# Recognition of the exodeoxyribonuclease 7 small subunit by a two-helix minibinder

The small subunit of exodeoxyribonuclease 7 posed a problem of mixed chemistry. Its helices presented a long stretch of leucine, methionine and aromatic side chains, interrupted by a histidine and giving way at one end to serine and charged residues. A binder had to accommodate both the nonpolar surface and polar groups that are costly to remove from water.

Target sequence: MRAPKSFEDGMARLETILSQMQSEETTLSESVKLYAEAASLMEYCHAALEKASLQMEEIDAARSEKADPEAEE

The starting design was a minibinder of 79 residues, with two helices joined by a loop: MRRVIRILIRFLLSTVSLLRKLPNTLKLRKKYGGTKAIVKAEKSVAKKLTNTLKKNAKIAKKVLKKGLKEEAEEKKRNQ

Folding the sequences together gives this model.
Amino acid sequence: MRAPKSFEDGMARLETILSQMQSEETTLSESVKLYAEAASLMEYCHAALEKASLQMEEIDAARSEKADPEAEE
Amino acid sequence: MRRVIRILIRFLLSTVSLLRKLPNTLKLRKKYGGTKAIVKAEKSVAKKLTNTLKKNAKIAKKVLKKGLKEEAEEKKRNQ
Repeated sequence: MRAPKSFEDGMARLETILSQMQSEETTLSESVKLYAEAASLMEYCHAALEKASLQMEEIDAARSEKADPEAEE
Repeated sequence: MRRVIRILIRFLLSTVSLLRKLPNTLKLRKKYGGTKAIVKAEKSVAKKLTNTLKKNAKIAKKVLKKGLKEEAEEKKRNQ
């Protein structure tokens, strides 16, 4: 499977896979392969979001450690 | 075996829903800073996503293993 280029790329591919799995013509074998690809994409998207969340946490922690003394938030 | 496929689709739907929510929360946090309400909402969605991924992976592993075993046994019977 080709690695996603970005979070948005991964989400678009997940939505395509979801549509394919919902097709009545999709066999069990095809569904297993599609889900395996979807699982990899879900892990990628989750990791990308977790990284972004950790970056935002670092920003928030830096603000708190400065003892933000002003009410100008 | 349509039941297996439906279970997997439901797992995908729930995960995609959570994956779509978290970026919106992060956009708000980036724009307005980390207010207590925004951070709480983000962490709630993130926790649900992690738990959902863990539960879905565990159940999907069992469902796929059972389905593959049944397929292999069918091939043996058909010779």

All structures and effects on binding described here came from a structure prediction model, and are best read as plausible estimates that were never measured. Each mutant was made from the current lead, initially the starting design, and compared with it. All mutations were in the binder.

## The connecting loop and the polar contacts

K30R/G34Y underperformed the starting design by a wide margin in silico. Binder K30 had only grazed target M56, while G34, in the connecting loop, lay at the edge of contact with target D60 and R63. The mutant could not be placed reliably, so its contacts offered no explanation. A loop glycine may have been hard to replace with a bulky ring, but the two mutations were not separated.

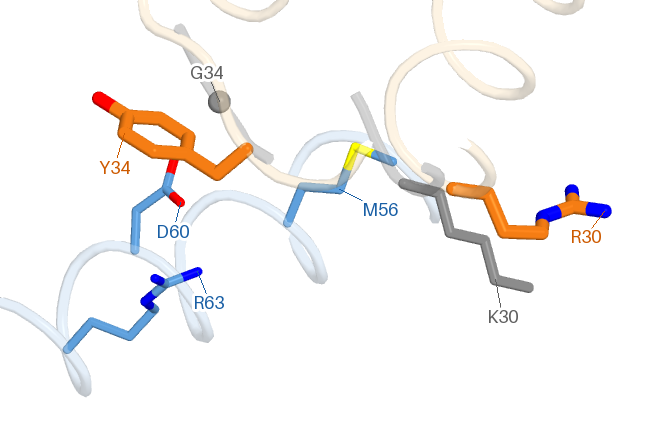
G34Y and K30R near target M56, D60 and R63, with old side chains in gray, new ones in orange and target residues in blue. Only one of the repeated predictions is pictured each time, with dashes for its possible hydrogen bonds; the discussion ignores those that don't recur across predictions.

L49F, in the second helix, underperformed in silico. Phenylalanine rested against target H46, as leucine had. Binder L26 gained a contact with the target's L49, but binder L53 lost its own with H46, suggesting that the larger ring crowded its neighbor one turn away.

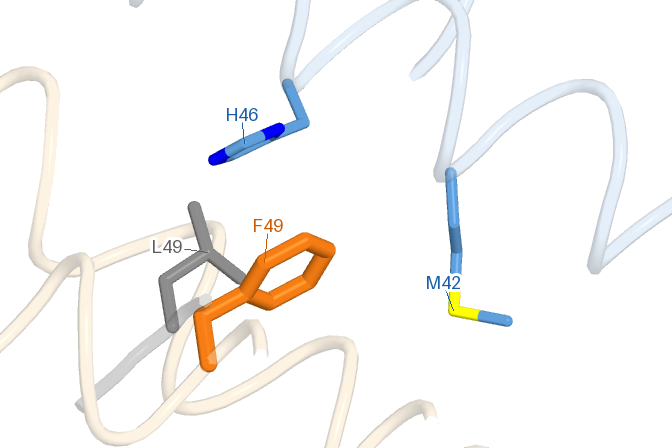
L49F beside target M42 and H46.

With G33W/T50L, the design fell far behind the current lead in silico. Binder G33 had scarcely reached target R63, whereas T50 had formed a hydrogen bond to target H46. No dependable binding arrangement emerged for the mutant. Leucine has no hydroxyl to make that bond, and tryptophan could have strained the loop, so either mutation might have been responsible.

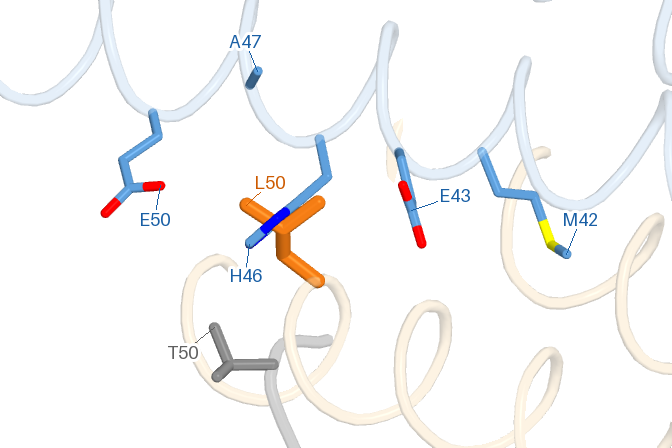
T50L, with the mutant laid onto the earlier design's pose, near target M42, E43, H46, A47 and E50.

R29M/E42S greatly underperformed in silico. Binder R29 had lain along target M56 and E57 and formed a salt bridge with D60, while binder E42 had hydrogen-bonded to target S53. The mutant's position on the target was uncertain. Methionine removed the positive charge and serine shortened the polar reach, which plausibly weakened this end of the modelled interface.

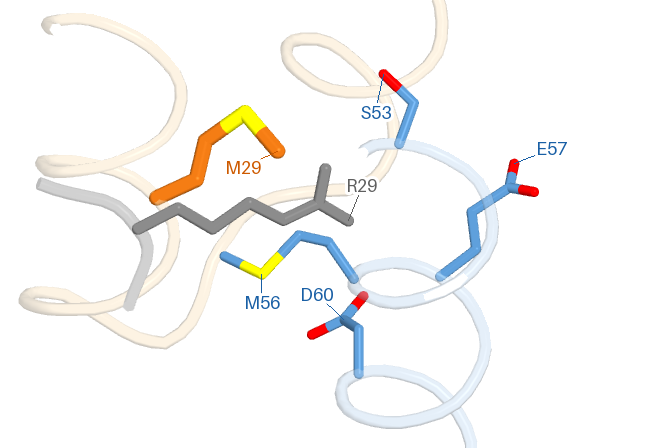
R29M among target S53, M56, E57 and D60.

## The two ends of the interface

The mutant I9W/G34M underperformed in silico. Like binder I9, the tryptophan touched target M21 and Q22, and it also packed against L18 and hydrogen-bonded to its backbone. Binder M34 met target D60, and binder V16 gained target L18. These added contacts did not account for the poorer result.

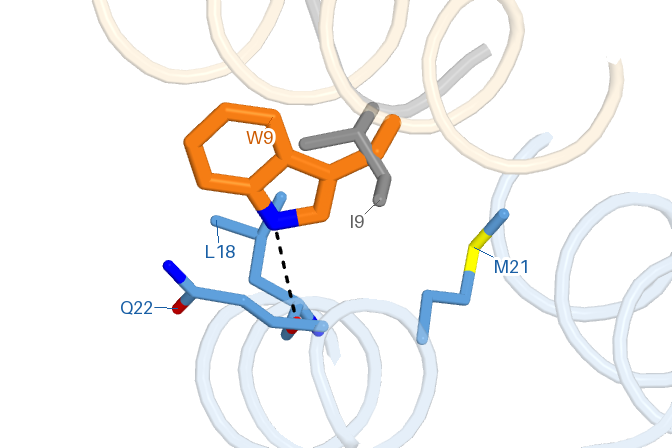
I9W against target L18, M21 and Q22.

L64I outperformed the starting design in silico and was carried forward. Both isomers packed against target V32, but in the mutant binder F11 also reached target Y35. Moving the side-chain branch closer to the backbone may have let the binder sit more snugly on this nonpolar patch without adding volume.

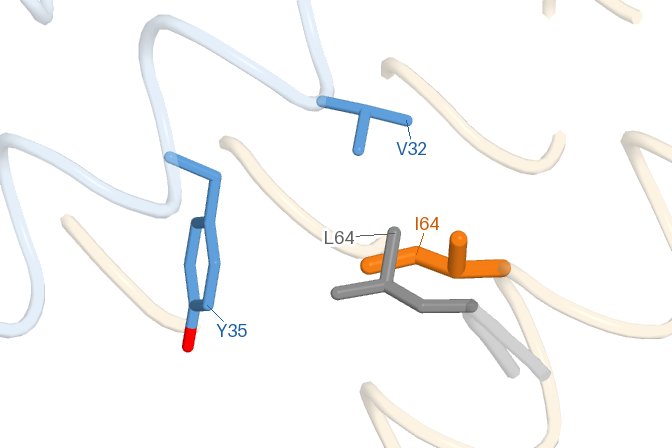
L64I next to target V32 and Y35.

On that background, E42T underperformed in silico. The glutamate's hydrogen bond to target S53 gave way to simple packing by threonine. Binder L19 gained target F7, but binder V16 and L26 lost touch with target L14 and S53, respectively. Threonine was probably too short to preserve the bond, a limitation that the earlier serine would have shared.

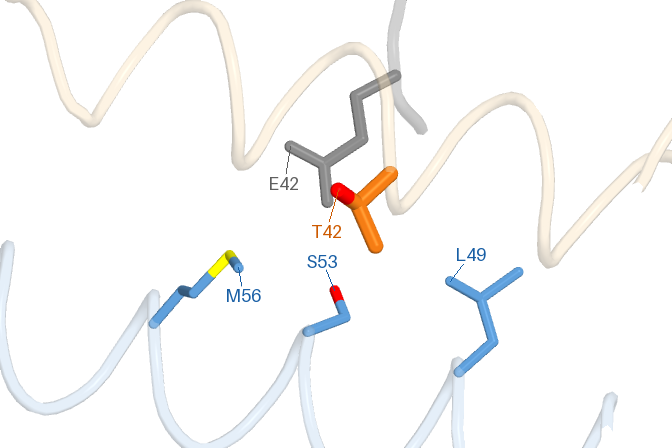
E42T, with the old binder laid onto the new pose, near target L49, S53 and M56.

## The central nonpolar surface

For L19K/E73K, the outcome in silico was a large drop from the current lead. Binder L19 had nestled among target M11, M42 and C45, whereas binder E73 had made no lasting contact. The prediction did not settle on a trustworthy complex. Burying a charge among nonpolar, sulfur-containing side chains seemed the likelier cause, though the charge reversal at position 73 could not be excluded.

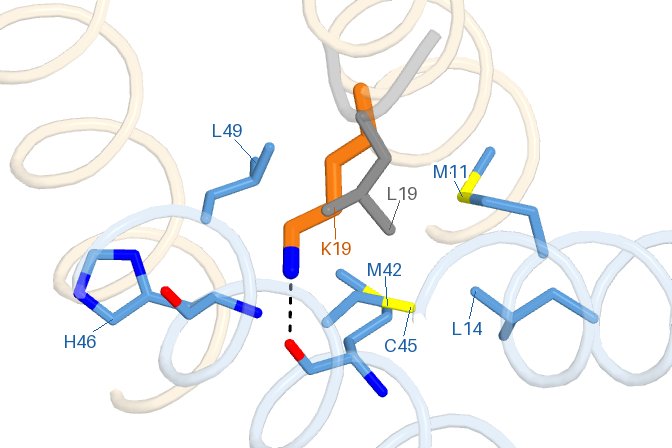
L19K amid target M11, L14, M42, C45, H46 and L49.

L12I/R29K underperformed heavily in silico. Binder I12 kept the leucine's contacts with target L18, A38 and M42 and added M21 and Y35. Binder K29 still touched target M56 but lacked the salt bridge to D60. Elsewhere, binder F11 lost target Y35 and binder L53 lost target M42. Lysine is shorter than arginine and has fewer hydrogen-bond donors, so retaining the charge may not have been enough.

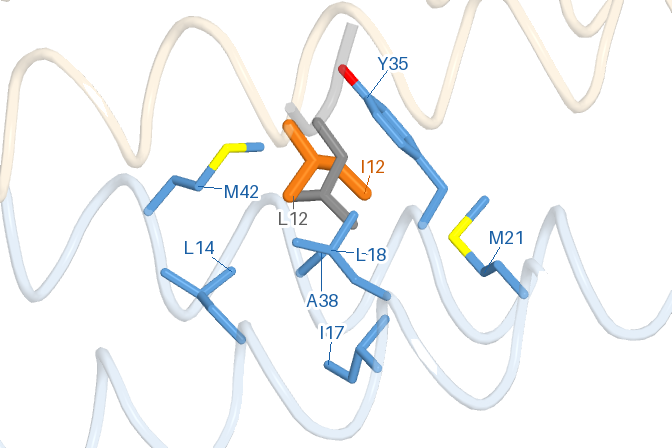
L12I surrounded by target L18, M21, Y35, A38 and M42.

T15I performed about as well as the current lead in silico and was not retained. Threonine and isoleucine both lay against target M42. Their shared branched shape apparently sufficed, with or without a hydroxyl.

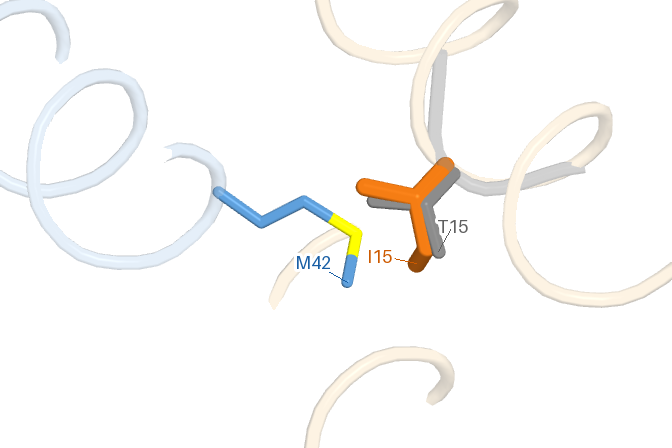
T15I beside target M42.

L19M came out roughly level in silico, leaving the current lead unchanged. Methionine preserved the contacts with target M11, M42 and C45 and extended to target L49. A backbone hydrogen bond appeared between binder K30 and target R63, while binder F11 lost target Y35. The pocket seemed to accept another uncharged, nonpolar side chain of similar size.

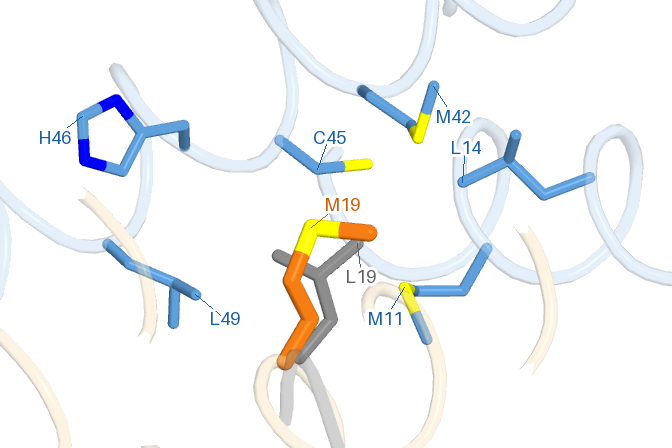
L19M among target M11, L14, M42, C45, H46 and L49.

The pair L12I/L53M outperformed the current lead in silico, and both mutations joined L64I. Binder I12 again added target M21 and Y35 to its contacts, although binder L8 lost M21. Binder M53 kept the leucine's packing against target M42 and H46 and also reached E43, perhaps through its longer, more flexible chain. Neither mutation was tested alone, so the credit belonged to the pair. Because I12 made the same contacts here as in L12I/R29K, R29K became the likelier source of that earlier loss.

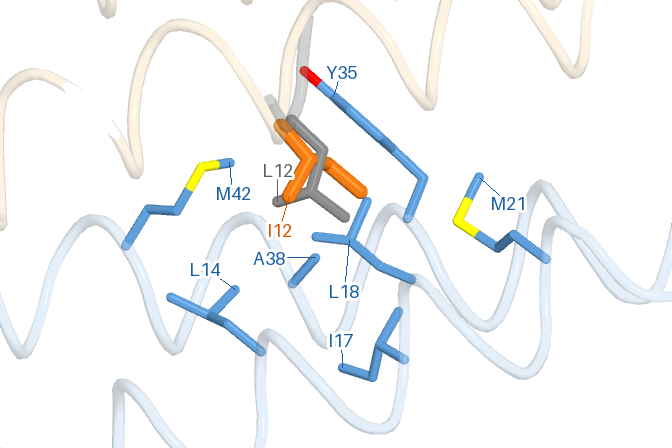
L12I with target L14, I17, L18, M21, Y35, A38 and M42.

## The loop and the margins of the nonpolar surface

T35S made no appreciable difference in silico and was not kept. Neither residue at this loop position held a steady contact with the target, so the lost methyl group probably mattered little. Far away, binder M1 picked up a contact with target L28.

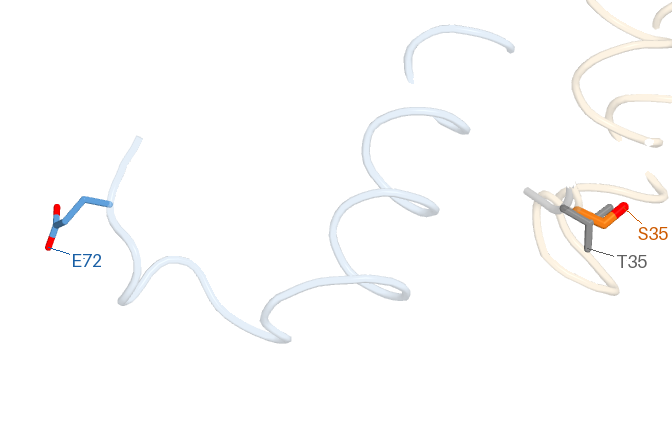
T35S shown with target E72.

P23A outperformed the current lead in silico and was added to it. Alanine touched target F7 and L49 just as proline had, while binder L26 gained target L49 and binder L19 lost target M42. The contacts alone said little about the gain. Proline cannot donate a helical backbone hydrogen bond, so alanine may have made the first helix more regular while remaining small enough to fit.

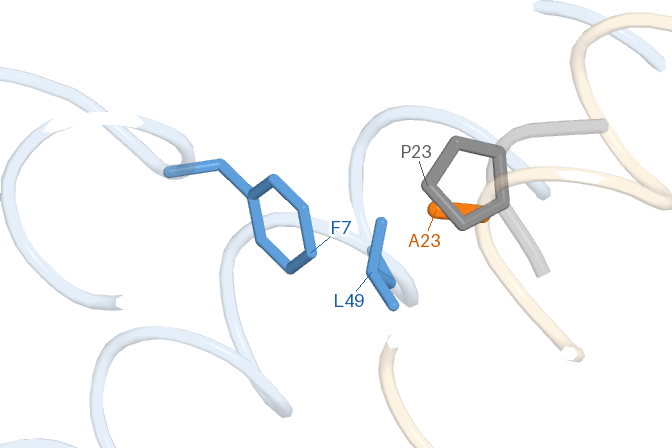
P23A against target F7 and L49.

In the loop, G34N underperformed in silico. Glycine had by then formed a backbone hydrogen bond to target D60, and asparagine both bonded to and packed against that residue. Binder L26 gained target M56, but the salt bridge between binder K43 and target E57 disappeared. Glycine may have allowed a loop shape that suited this acidic patch, in keeping with the double mutants that put tyrosine or methionine here.

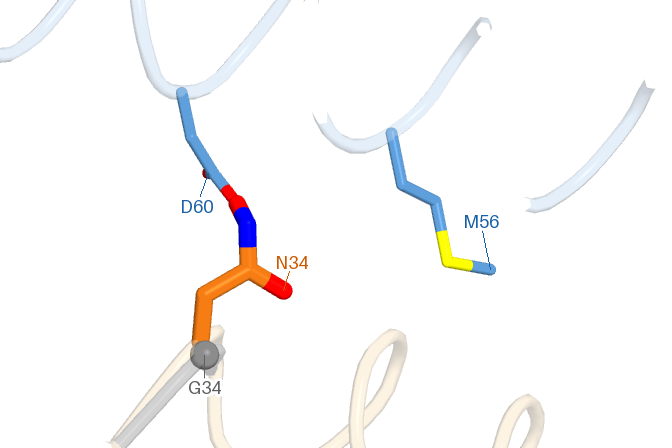
G34N near target M56 and D60.

L68A underperformed the current lead in silico. Binder L68 had packed against target L28, which alanine only brushed. The shorter side chain presumably left part of that nonpolar surface uncovered.

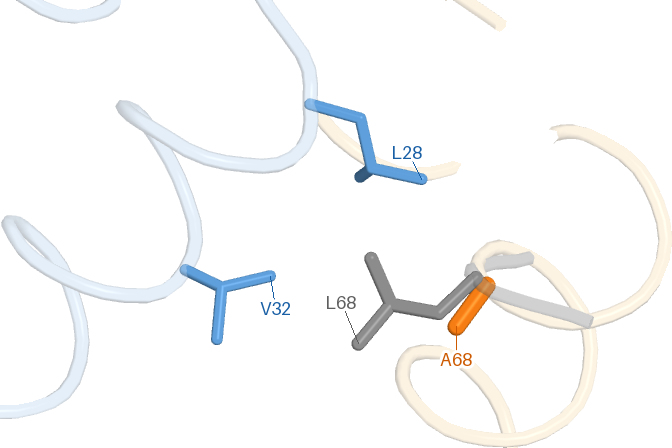
L68A beside target L28 and V32.

## The interface as a whole

The best design of the series carried L12I/P23A/L53M/L64I. It far outperformed the starting design in silico, and its interface was predicted with confidence.

Final sequence: MRRVIRILIRFILSTVSLLRKLANTLKLRKKYGGTKAIVKAEKSVAKKLTNTMKKNAKIAKKVIKKGLKEEAEEKKRNQ

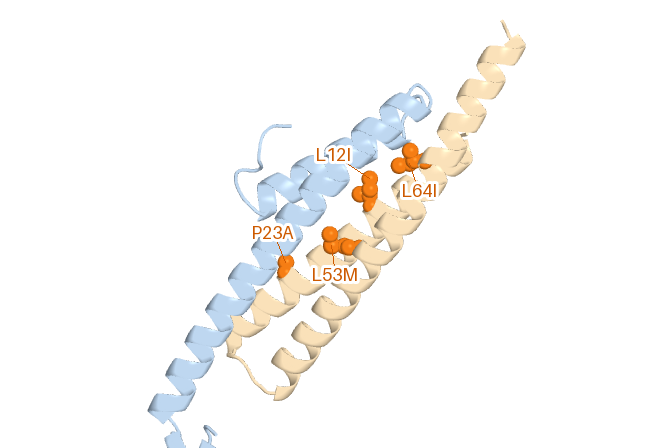
The final complex, with the target in pale blue, the binder in pale orange and the side chains that differ from the start as orange spheres.

The predictions favored a long nonpolar face with closely fitted side chains. On the binder's first helix, I12 lay among target L18, M21, Y35, A38 and M42, an uncharged leucine or methionine at 19 met target M11 and C45, and a small, helix-forming alanine at 23 faced target F7 and L49. On the second helix, they favored M53 (in combination with I12) over target M42 and H46, isoleucine at 64 against target V32, and a leucine at 68 long enough to cover target L28.

For the polar groups, the predictions favored partners with the reach to bond: binder R29 to target D60, binder K43 to target E57, binder E42 to target S53 and binder T50 to target H46, with glycine kept at loop position 34. Binder positions 15 and 35 tolerated the modest changes tried. Single mutants argued against shortening binder E42 or L68, enlarging L49 to phenylalanine or replacing G34. Double mutants suggested, less directly, avoiding a charge at 19, the loss of arginine at 29 and bulky residues in the loop. Added contacts did not by themselves ensure better predicted binding.